Tuning a minibinder against a DUF5004 domain

The target, a DUF5004 domain-containing protein from Prolixibacteraceae: MAAKSFLLKITDWLQSTEMFERPRKKLPGKWILFEYFVDKGEELLHFQEDDLKKYQESFTIEFESDEQFLLESTISIKLVQNIKHGSWSVSRNFVSLIHPENFRDSIEFQFAFDRGNLKMLKKDAAGKIEFFGIFRKQKSDT

The starting binder, 63 residues long: EEEEEESRAIRISFGDVPEREEELAREAGVSEDDEEGNFPVLYIALRELAREAREAREERERR

Co-folded model of the target and the binder:
Amino acid sequence: MAAKSFLLKITDWLQSTEMFERPRKKLPGKWILFEYFVDKGEELLHFQEDDLKKYQESFTIEFESDEQFLLESTISIKLVQNIKHGSWSVSRNFVSLIHPENFRDSIEFQFAFDRGNLKMLKKDAAGKIEFFGIFRKQKSDT
Amino acid sequence: EEEEEESRAIRISFGDVPEREEELAREAGVSEDDEEGNFPVLYIALRELAREAREAREERERR
């Protein structure tokens, strides 16, 4: 059972030749956070779409096809506090947000697509979750 | 403002996450190590822990 499931997962992943090129094709667009988990000491805090509406908060990342990004947020997430625009780069299942002047403020997320939503994950060096966010793509064209 | 939002937020203990991930992966017959993939086990574990924490808060508030 476990060996078969693992093989199916590996086969699906290998059959997805888009893993290395499709991320660049799928990322462009404006992504709106609607659910997230964030590190607070020994706990993760969970915020859902209703919480974001209640507190009138928003968080968006726009990935442009020319590899520039713009991050706009009313939420105080320390992880991205010092990086609001710059360039982006993809390597496998990681996307890097590269600060235009100070590389030290650059940050790398693991990412995946799930039914049209974007999941972004950042862990610390010990493997603890710092941020896990779920985004939906804003519809283009008014 | 921030203090009120954090005091009302659903909280999940870090120690519970790896244990829940391992349990779910075992039940589904998949590897919990999917750093290369799409984090399906992690996401489910986090959502289940959050739901349980919300239910526990609601029960306390009914007393």

The binder begins with a short strand paired against target Leu44 and His46, while its second helix rests on a largely hydrophobic surface including target Phe37, Leu121, Ile129 and Phe132. Every structure and outcome here is computed, and none is measured. Each design is built on the best so far, the incumbent, and compared with it.

1. F14R. Binder Phe14 lies against target Asp39, Glu42, Glu43, Leu44, Lys128 and Ile129, with a backbone hydrogen bond to Glu42. On a quick pass, the mutation seems to hurt predicted binding badly. No reliable pose emerges. Losing the ring's packing may matter in this setting, but there are no contacts to confirm it.

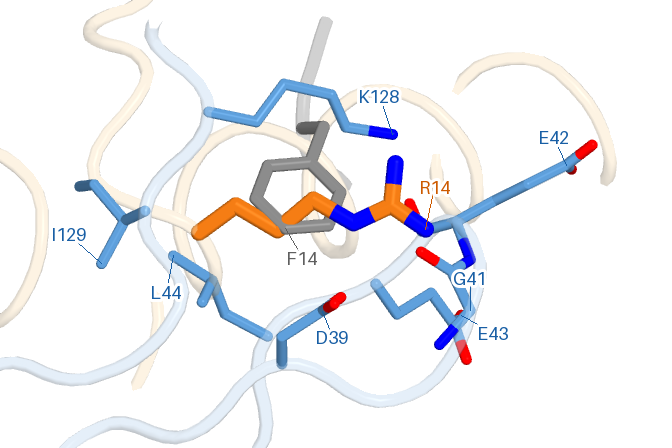
F14R overlaid on the incumbent's pose near target Asp39, Leu44 and Lys128, with the old side chain gray, the new one orange and target residues blue. Throughout, dashed lines are the polar contacts of just the one model drawn; the text counts only contacts that most of the models share.

2. R11Q. On the binder's strand, Arg11 rests on target Glu43 and Leu45 and forms a salt bridge with Glu43. The mutation makes the binder bind worse in the model. Glutamine keeps the packing but, being neutral, loses the salt bridge, the likely cause. Binder Phe14 also loses its backbone hydrogen bond.

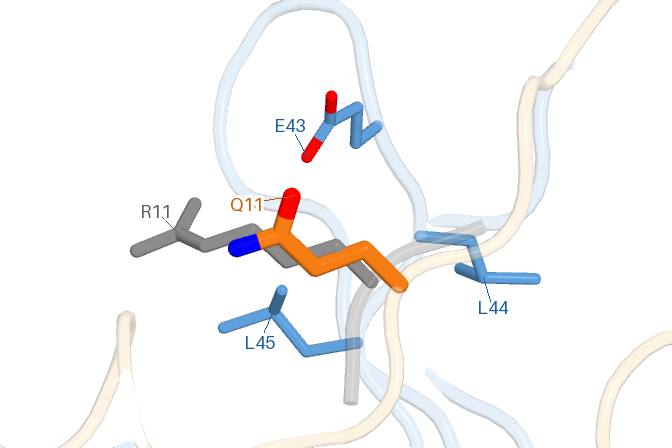
R11Q beside target Glu43, Leu44 and Leu45.

3. E5G+L46I+A50P. Binder Glu5 touches target Tyr55, Leu46 sits on target Phe37, Ile129 and Phe132, and Ala50 meets target His46. Predicted binding worsens sharply, and the binder cannot be placed with confidence. Proline inside a helix is a natural suspect because it interrupts backbone hydrogen bonding, though the three mutations cannot be separated.

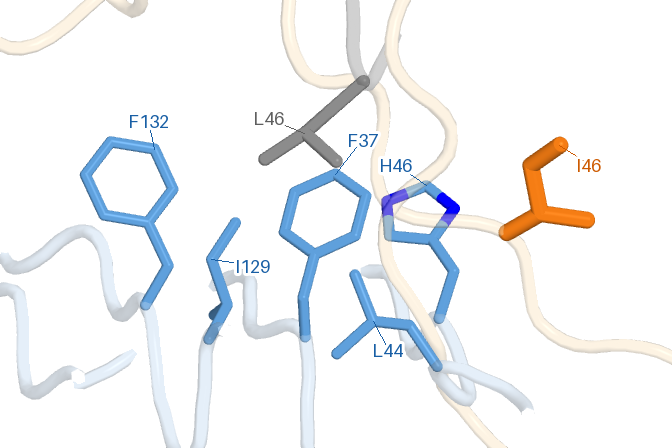
L46I overlaid on the incumbent's pose near target Phe37, Ile129 and Phe132.

4. Consider R11M+F39I+L46Y. Besides Arg11 and Leu46, this changes binder Phe39, which nestles among target Gln110, Phe111, Ala112, Lys119, Leu121 and Phe132. Predicted affinity falls far below the incumbent's, with no dependable pose. Removing a salt bridge while reshaping two hydrophobic contacts may be too much at once.

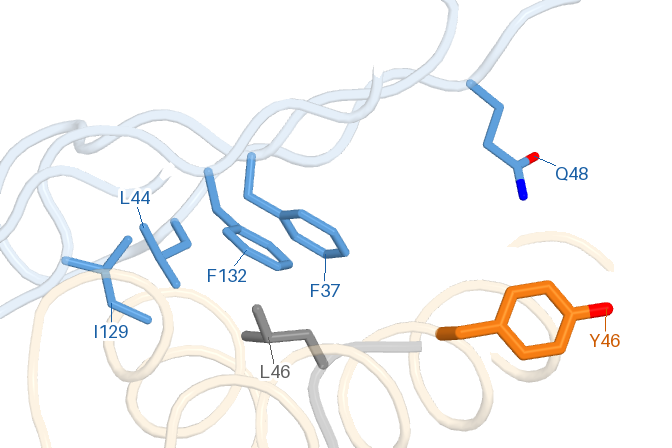
L46Y overlaid on the incumbent's pose near target Phe37, Leu44 and Phe132.

5. E35Q. Binder Glu35 only grazes target Asn93 and Gln110. Predicted binding afterward is essentially unchanged. The glutamine makes no lasting contact, so this charge at the rim probably contributes little. The starting design remains the incumbent.

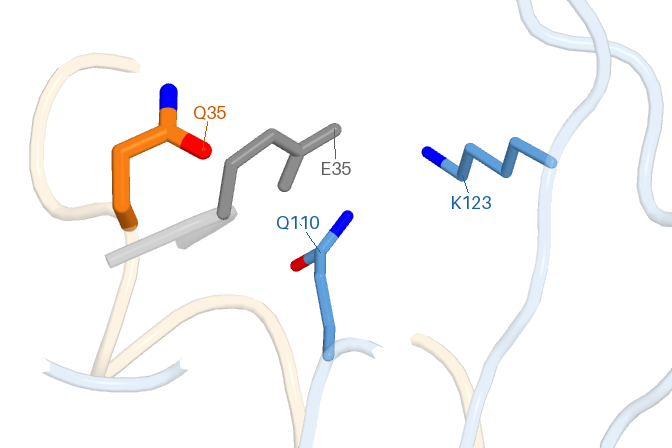
E35Q near target Gln110 and Lys123.

6. I12L+F39L+L46A. Binder Ile12 touches target Phe37 and pairs its backbone with target Leu44, while binder Phe39 and Leu46 cover the hydrophobic surface. At first look, the set seems to hurt modelled binding. Leu39 keeps all the ring's partners, but Leu12 lets go of the target, Ala46 reaches only target Phe37, and the pose shifts. Thinner packing and looser strand pairing are plausible causes.

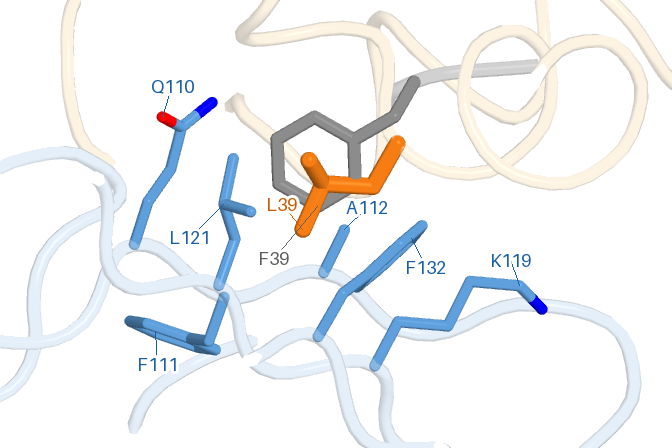
F39L among target Phe111, Ala112, Leu121 and Phe132.

7. F14E+G29K+L42F. Binder Phe14 sits by target Asp39, Glu42 and Glu43, Gly29 has no regular partner, and Leu42 touches target Leu121 and Ile129. These mutations make the binder bind much worse in the prediction, leaving no trustworthy pose. Glutamate could be repelled by its acidic neighbors, and the new ring could crowd the interface, but neither is tested alone.

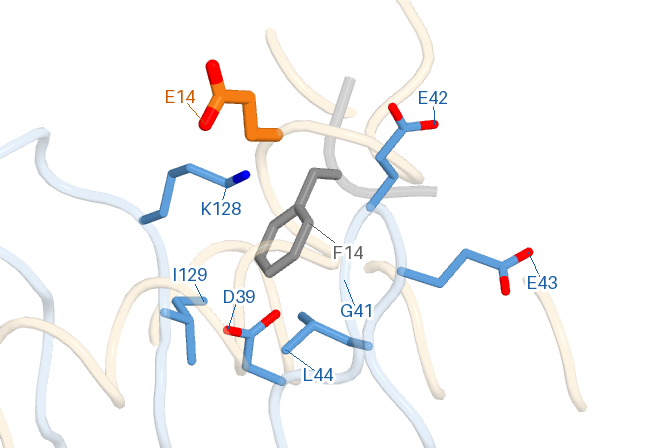
F14E overlaid on the incumbent's pose near target Asp39, Glu42 and Glu43.

8. E6N+R11N+S13N+E35R. Binder Glu6 and Arg11 form salt bridges with target Lys40 and Glu43, respectively, while binder Ser13 and Glu35 make only glancing contact. Computed binding worsens greatly. Asn11 hydrogen-bonds to target Glu43, but the other new residues hold nothing and the pose moves. Losing both salt bridges probably loosens the strand.

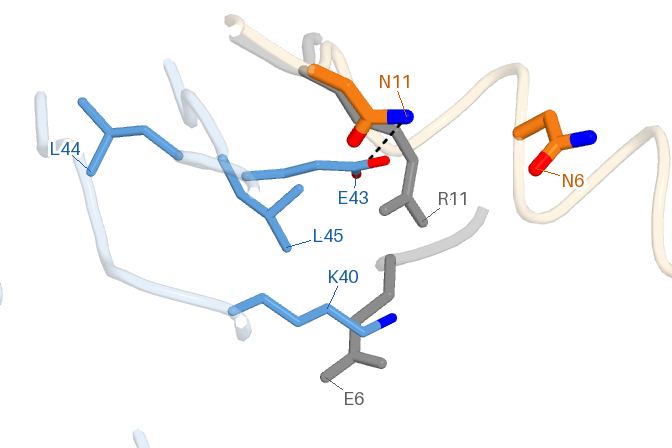
R11N and E6N beside target Lys40, Glu43 and Leu45.

9. Take E5P+E27L+E36L. Binder Glu5 rests on target Tyr55 near the like-charged Glu57, binder Glu27 has no stable contact, and binder Glu36 brushes target Trp13, Arg92 and Asn93. Predicted affinity is greatly lowered. With no credible pose, the contacts cannot tell us why or which mutation is responsible.

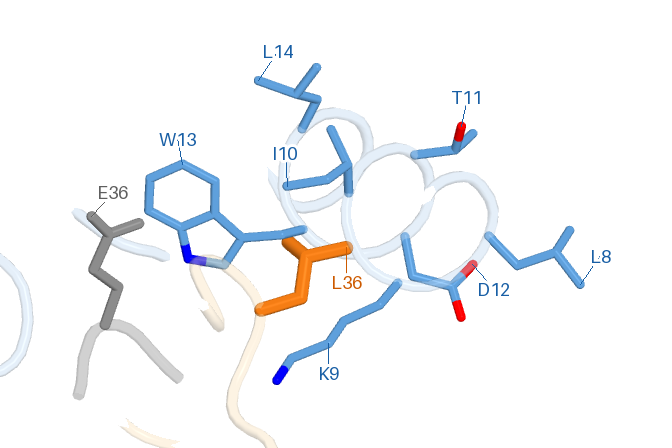
E36L overlaid on the incumbent's pose near target Lys9, Ile10 and Trp13.

10. P40L. Binder Pro40, in the second helix, just skims target Lys119. Predicted binding after the mutation is improved, and this design becomes the incumbent. Leucine makes no steady contact itself, so the benefit may come from a more regular helix. Elsewhere, binder Ile10 gains packing on target His46 and binder Arg54 on target Gln48, while binder Tyr43 loses its hydrogen bond to target Glu35.

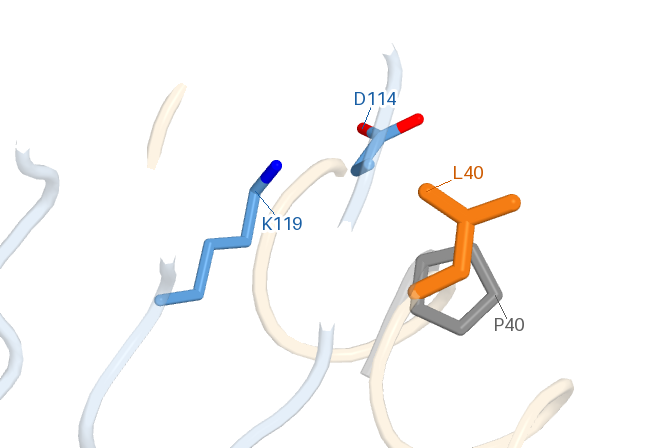
P40L near target Asp114 and Lys119.

11. I12V+L46A+R47E. Binder Ile12 and Leu46 both touch target Phe37, and binder Arg47 forms a salt bridge with target Glu35. A quick pass suggests heavy damage to predicted binding, with no convincing pose. Glu47 would face a like charge, and Ala46 would again leave the hydrophobic surface less covered, so either could contribute.

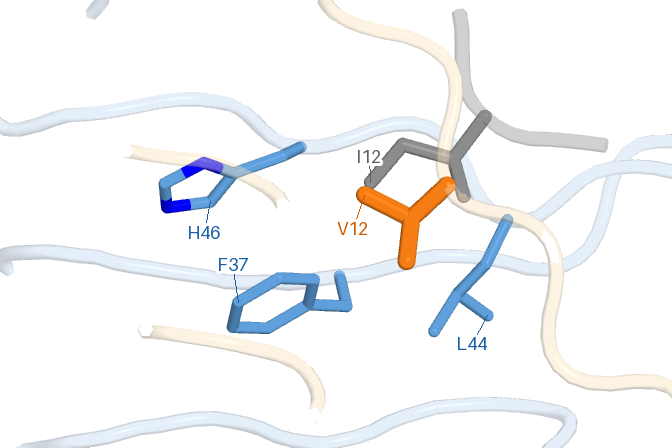
I12V beside target Phe37, Leu44 and His46.

12. G15E. Binder Gly15, in the first helix, has no consistent contact with the target. The mutant is predicted to bind about as well as the incumbent. Glutamate finds no partner either, which probably explains the indifference, and the mutation is not kept.

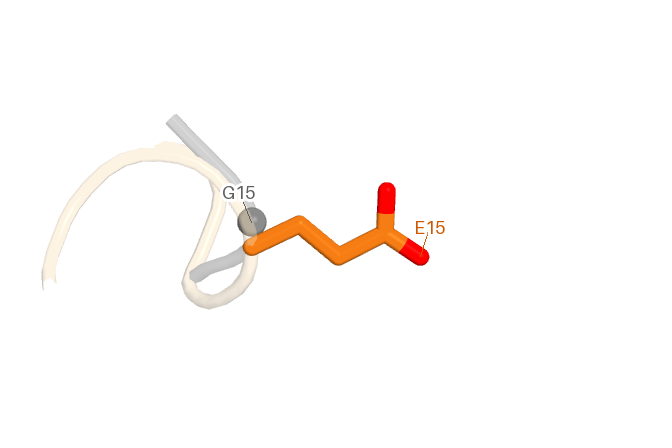
G15E, with no target residue close enough to draw.

13. E4S+R11E+E36Y+L42E. Binder Glu4 grazes target Tyr55, Arg11 pairs with target Glu43, Glu36 has no firm contact, and Leu42 lies on target Leu121, Ile129 and Phe132. Modelled binding worsens severely, and no pose is reliable. Likely liabilities are the acid facing target Glu43 and the charge pushed onto a hydrophobic surface at binder position 42.

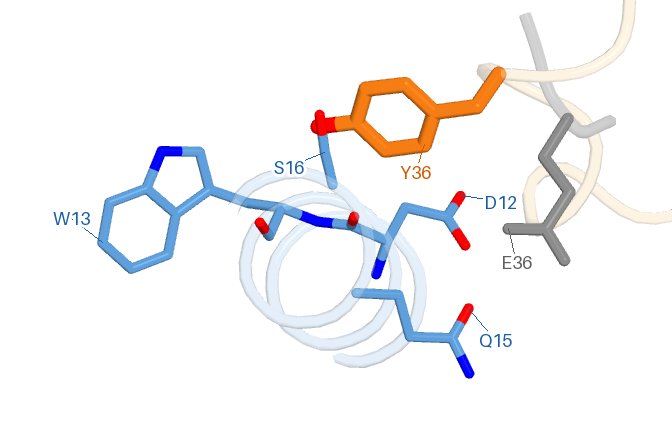
E36Y overlaid on the incumbent's pose near target Asp12, Trp13 and Gln15.

14. Consider I12V alone. Binder Ile12 contacts target Phe37 through its side chain and target Leu44 through its backbone. Predicted affinity is neither clearly raised nor lowered, so the incumbent stays. Valine loses the packing but keeps the hydrogen bond, suggesting that the backbone pairing matters more. Like isoleucine, it is beta-branched and suits a strand.

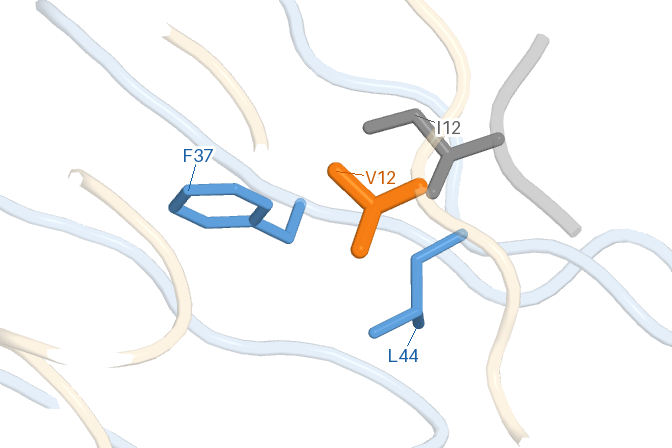
I12V beside target Phe37 and Leu44.

15. R8Q+I12V+F14R. Binder Arg8 sits near the like-charged target Lys54, Ile12 pairs with target Leu44, and Phe14 lies between target Asp39 and Lys128. Predicted binding is improved, and all three mutations enter the incumbent. Gln8 removes a likely repulsion, and Val12 preserves the pairing. Arg14 forms a salt bridge with target Asp39 and hydrogen-bonds to the backbones of target Gly41, Glu42 and Ile129, despite the positive Lys128 nearby. Since F14R alone fared badly in design 1, its value seems to depend on the accompanying mutations or on Leu40.

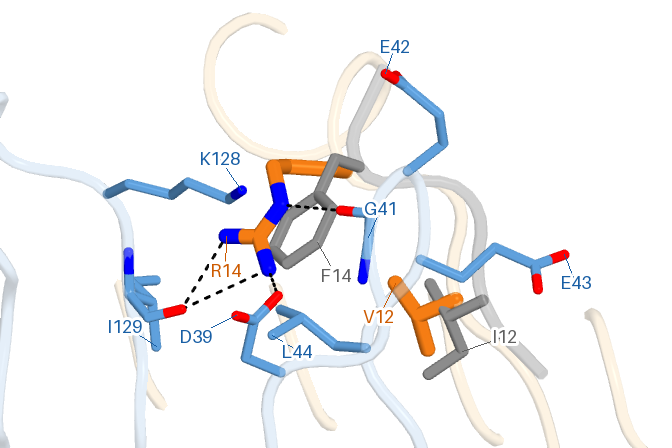
F14R and I12V near target Asp39, Gly41, Leu44 and Ile129.

16. E5P+E36L+L40F+Y43S. Binder Glu5 touches target Phe47 and Tyr55 near Glu57, and binder Glu36 now meets target Met19 and Phe20. Binder Leu40 has no steady partner, while Tyr43 lies on target Lys119, Phe132 and Ile134. The set seems to help predicted binding and becomes the incumbent. Phe40 reaches target Lys9, Ile10, Trp13 and Asp114, and Ser43 hydrogen-bonds to target Lys119. Pro5 keeps target Tyr55 without the charge conflict, and Leu36 touches target Met19. The ring's added packing is an appealing explanation, though it is not isolated. Evidently E5P and E36L, both in design 9, can be tolerated in this setting.

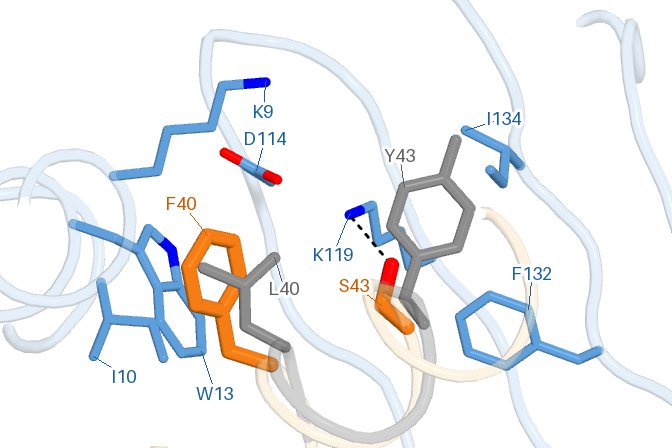
L40F and Y43S among target Ile10, Trp13, Asp114, Lys119 and Phe132.

17. A9N+L36V+F40E+R51V. Binder Ala9 touches target Leu45 and Phe47, Leu36 meets target Met19, Phe40 rests by target Ile10 and Trp13, and Arg51 has no lasting contact. These mutations make the binder bind worse in the model. Asn9 retains only target Phe47, and neither valine holds the target. Glu40 gains a salt bridge with target Lys119 but sits near the acidic Asp114, which probably cannot repay the lost hydrophobic packing.

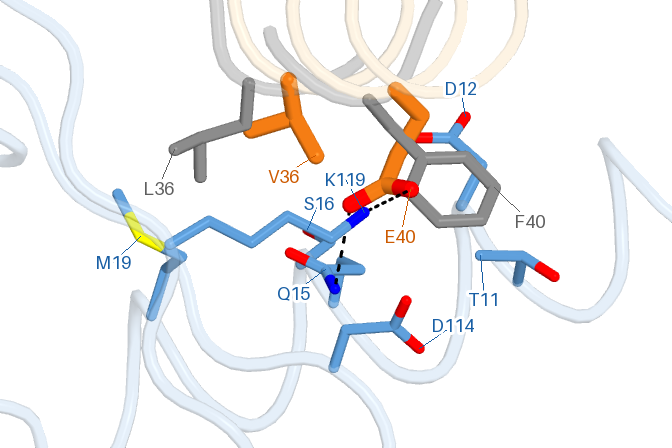
F40E and L36V near target Met19, Asp114 and Lys119.

Design 16 is the best overall, predicted to bind far better than the start and with a confidently modelled interface. It carries E5P+R8Q+I12V+F14R+E36L+P40F+Y43S.

Its sequence: EEEEPESQAIRVSRGDVPEREEELAREAGVSEDDELGNFFVLSIALRELAREAREAREERERR

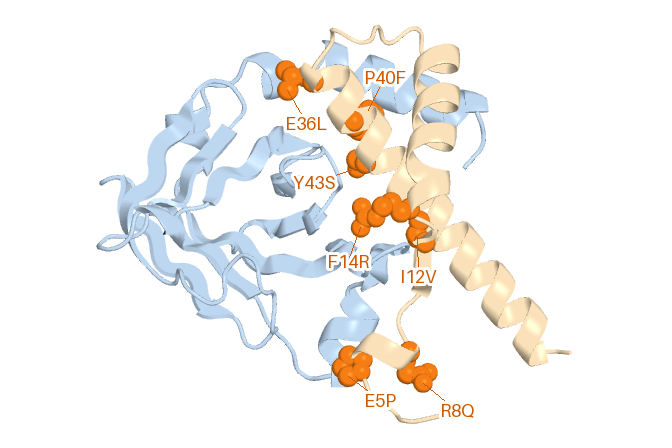
The final complex, with the target pale blue, the binder pale orange and side chains that differ from the start as orange spheres.

The predictions favor a binder that pairs a strand with the target's edge and lays a hydrophobic helix face beside it. On the strand, binder positions 10 and 12 bond to the backbones of target His46 and Leu44, with isoleucine or valine suiting 12. Complementary charges flank the pairing: binder Glu6 for target Lys40, Arg11 for target Glu43 and, in the right context, Arg14 for target Asp39. Neutral residues at binder positions 5 and 8 avoid like charges on the target.

On the helix, the favored design keeps Phe39, Leu42 and Leu46 over the surface formed by target Phe37, Leu121, Ile129 and Phe132, with binder Arg47 facing target Glu35. It adds an aromatic ring at 40 toward target Ile10 and Trp13, leucine at 36 for target Met19, and serine at 43 for target Lys119.

The predictions argue against removing the charge of binder Arg11 and against proline in the second helix. They also disfavor acids at binder positions 14, 40, 42 and 47 and replacements for Leu46, though that evidence comes only from combined mutations.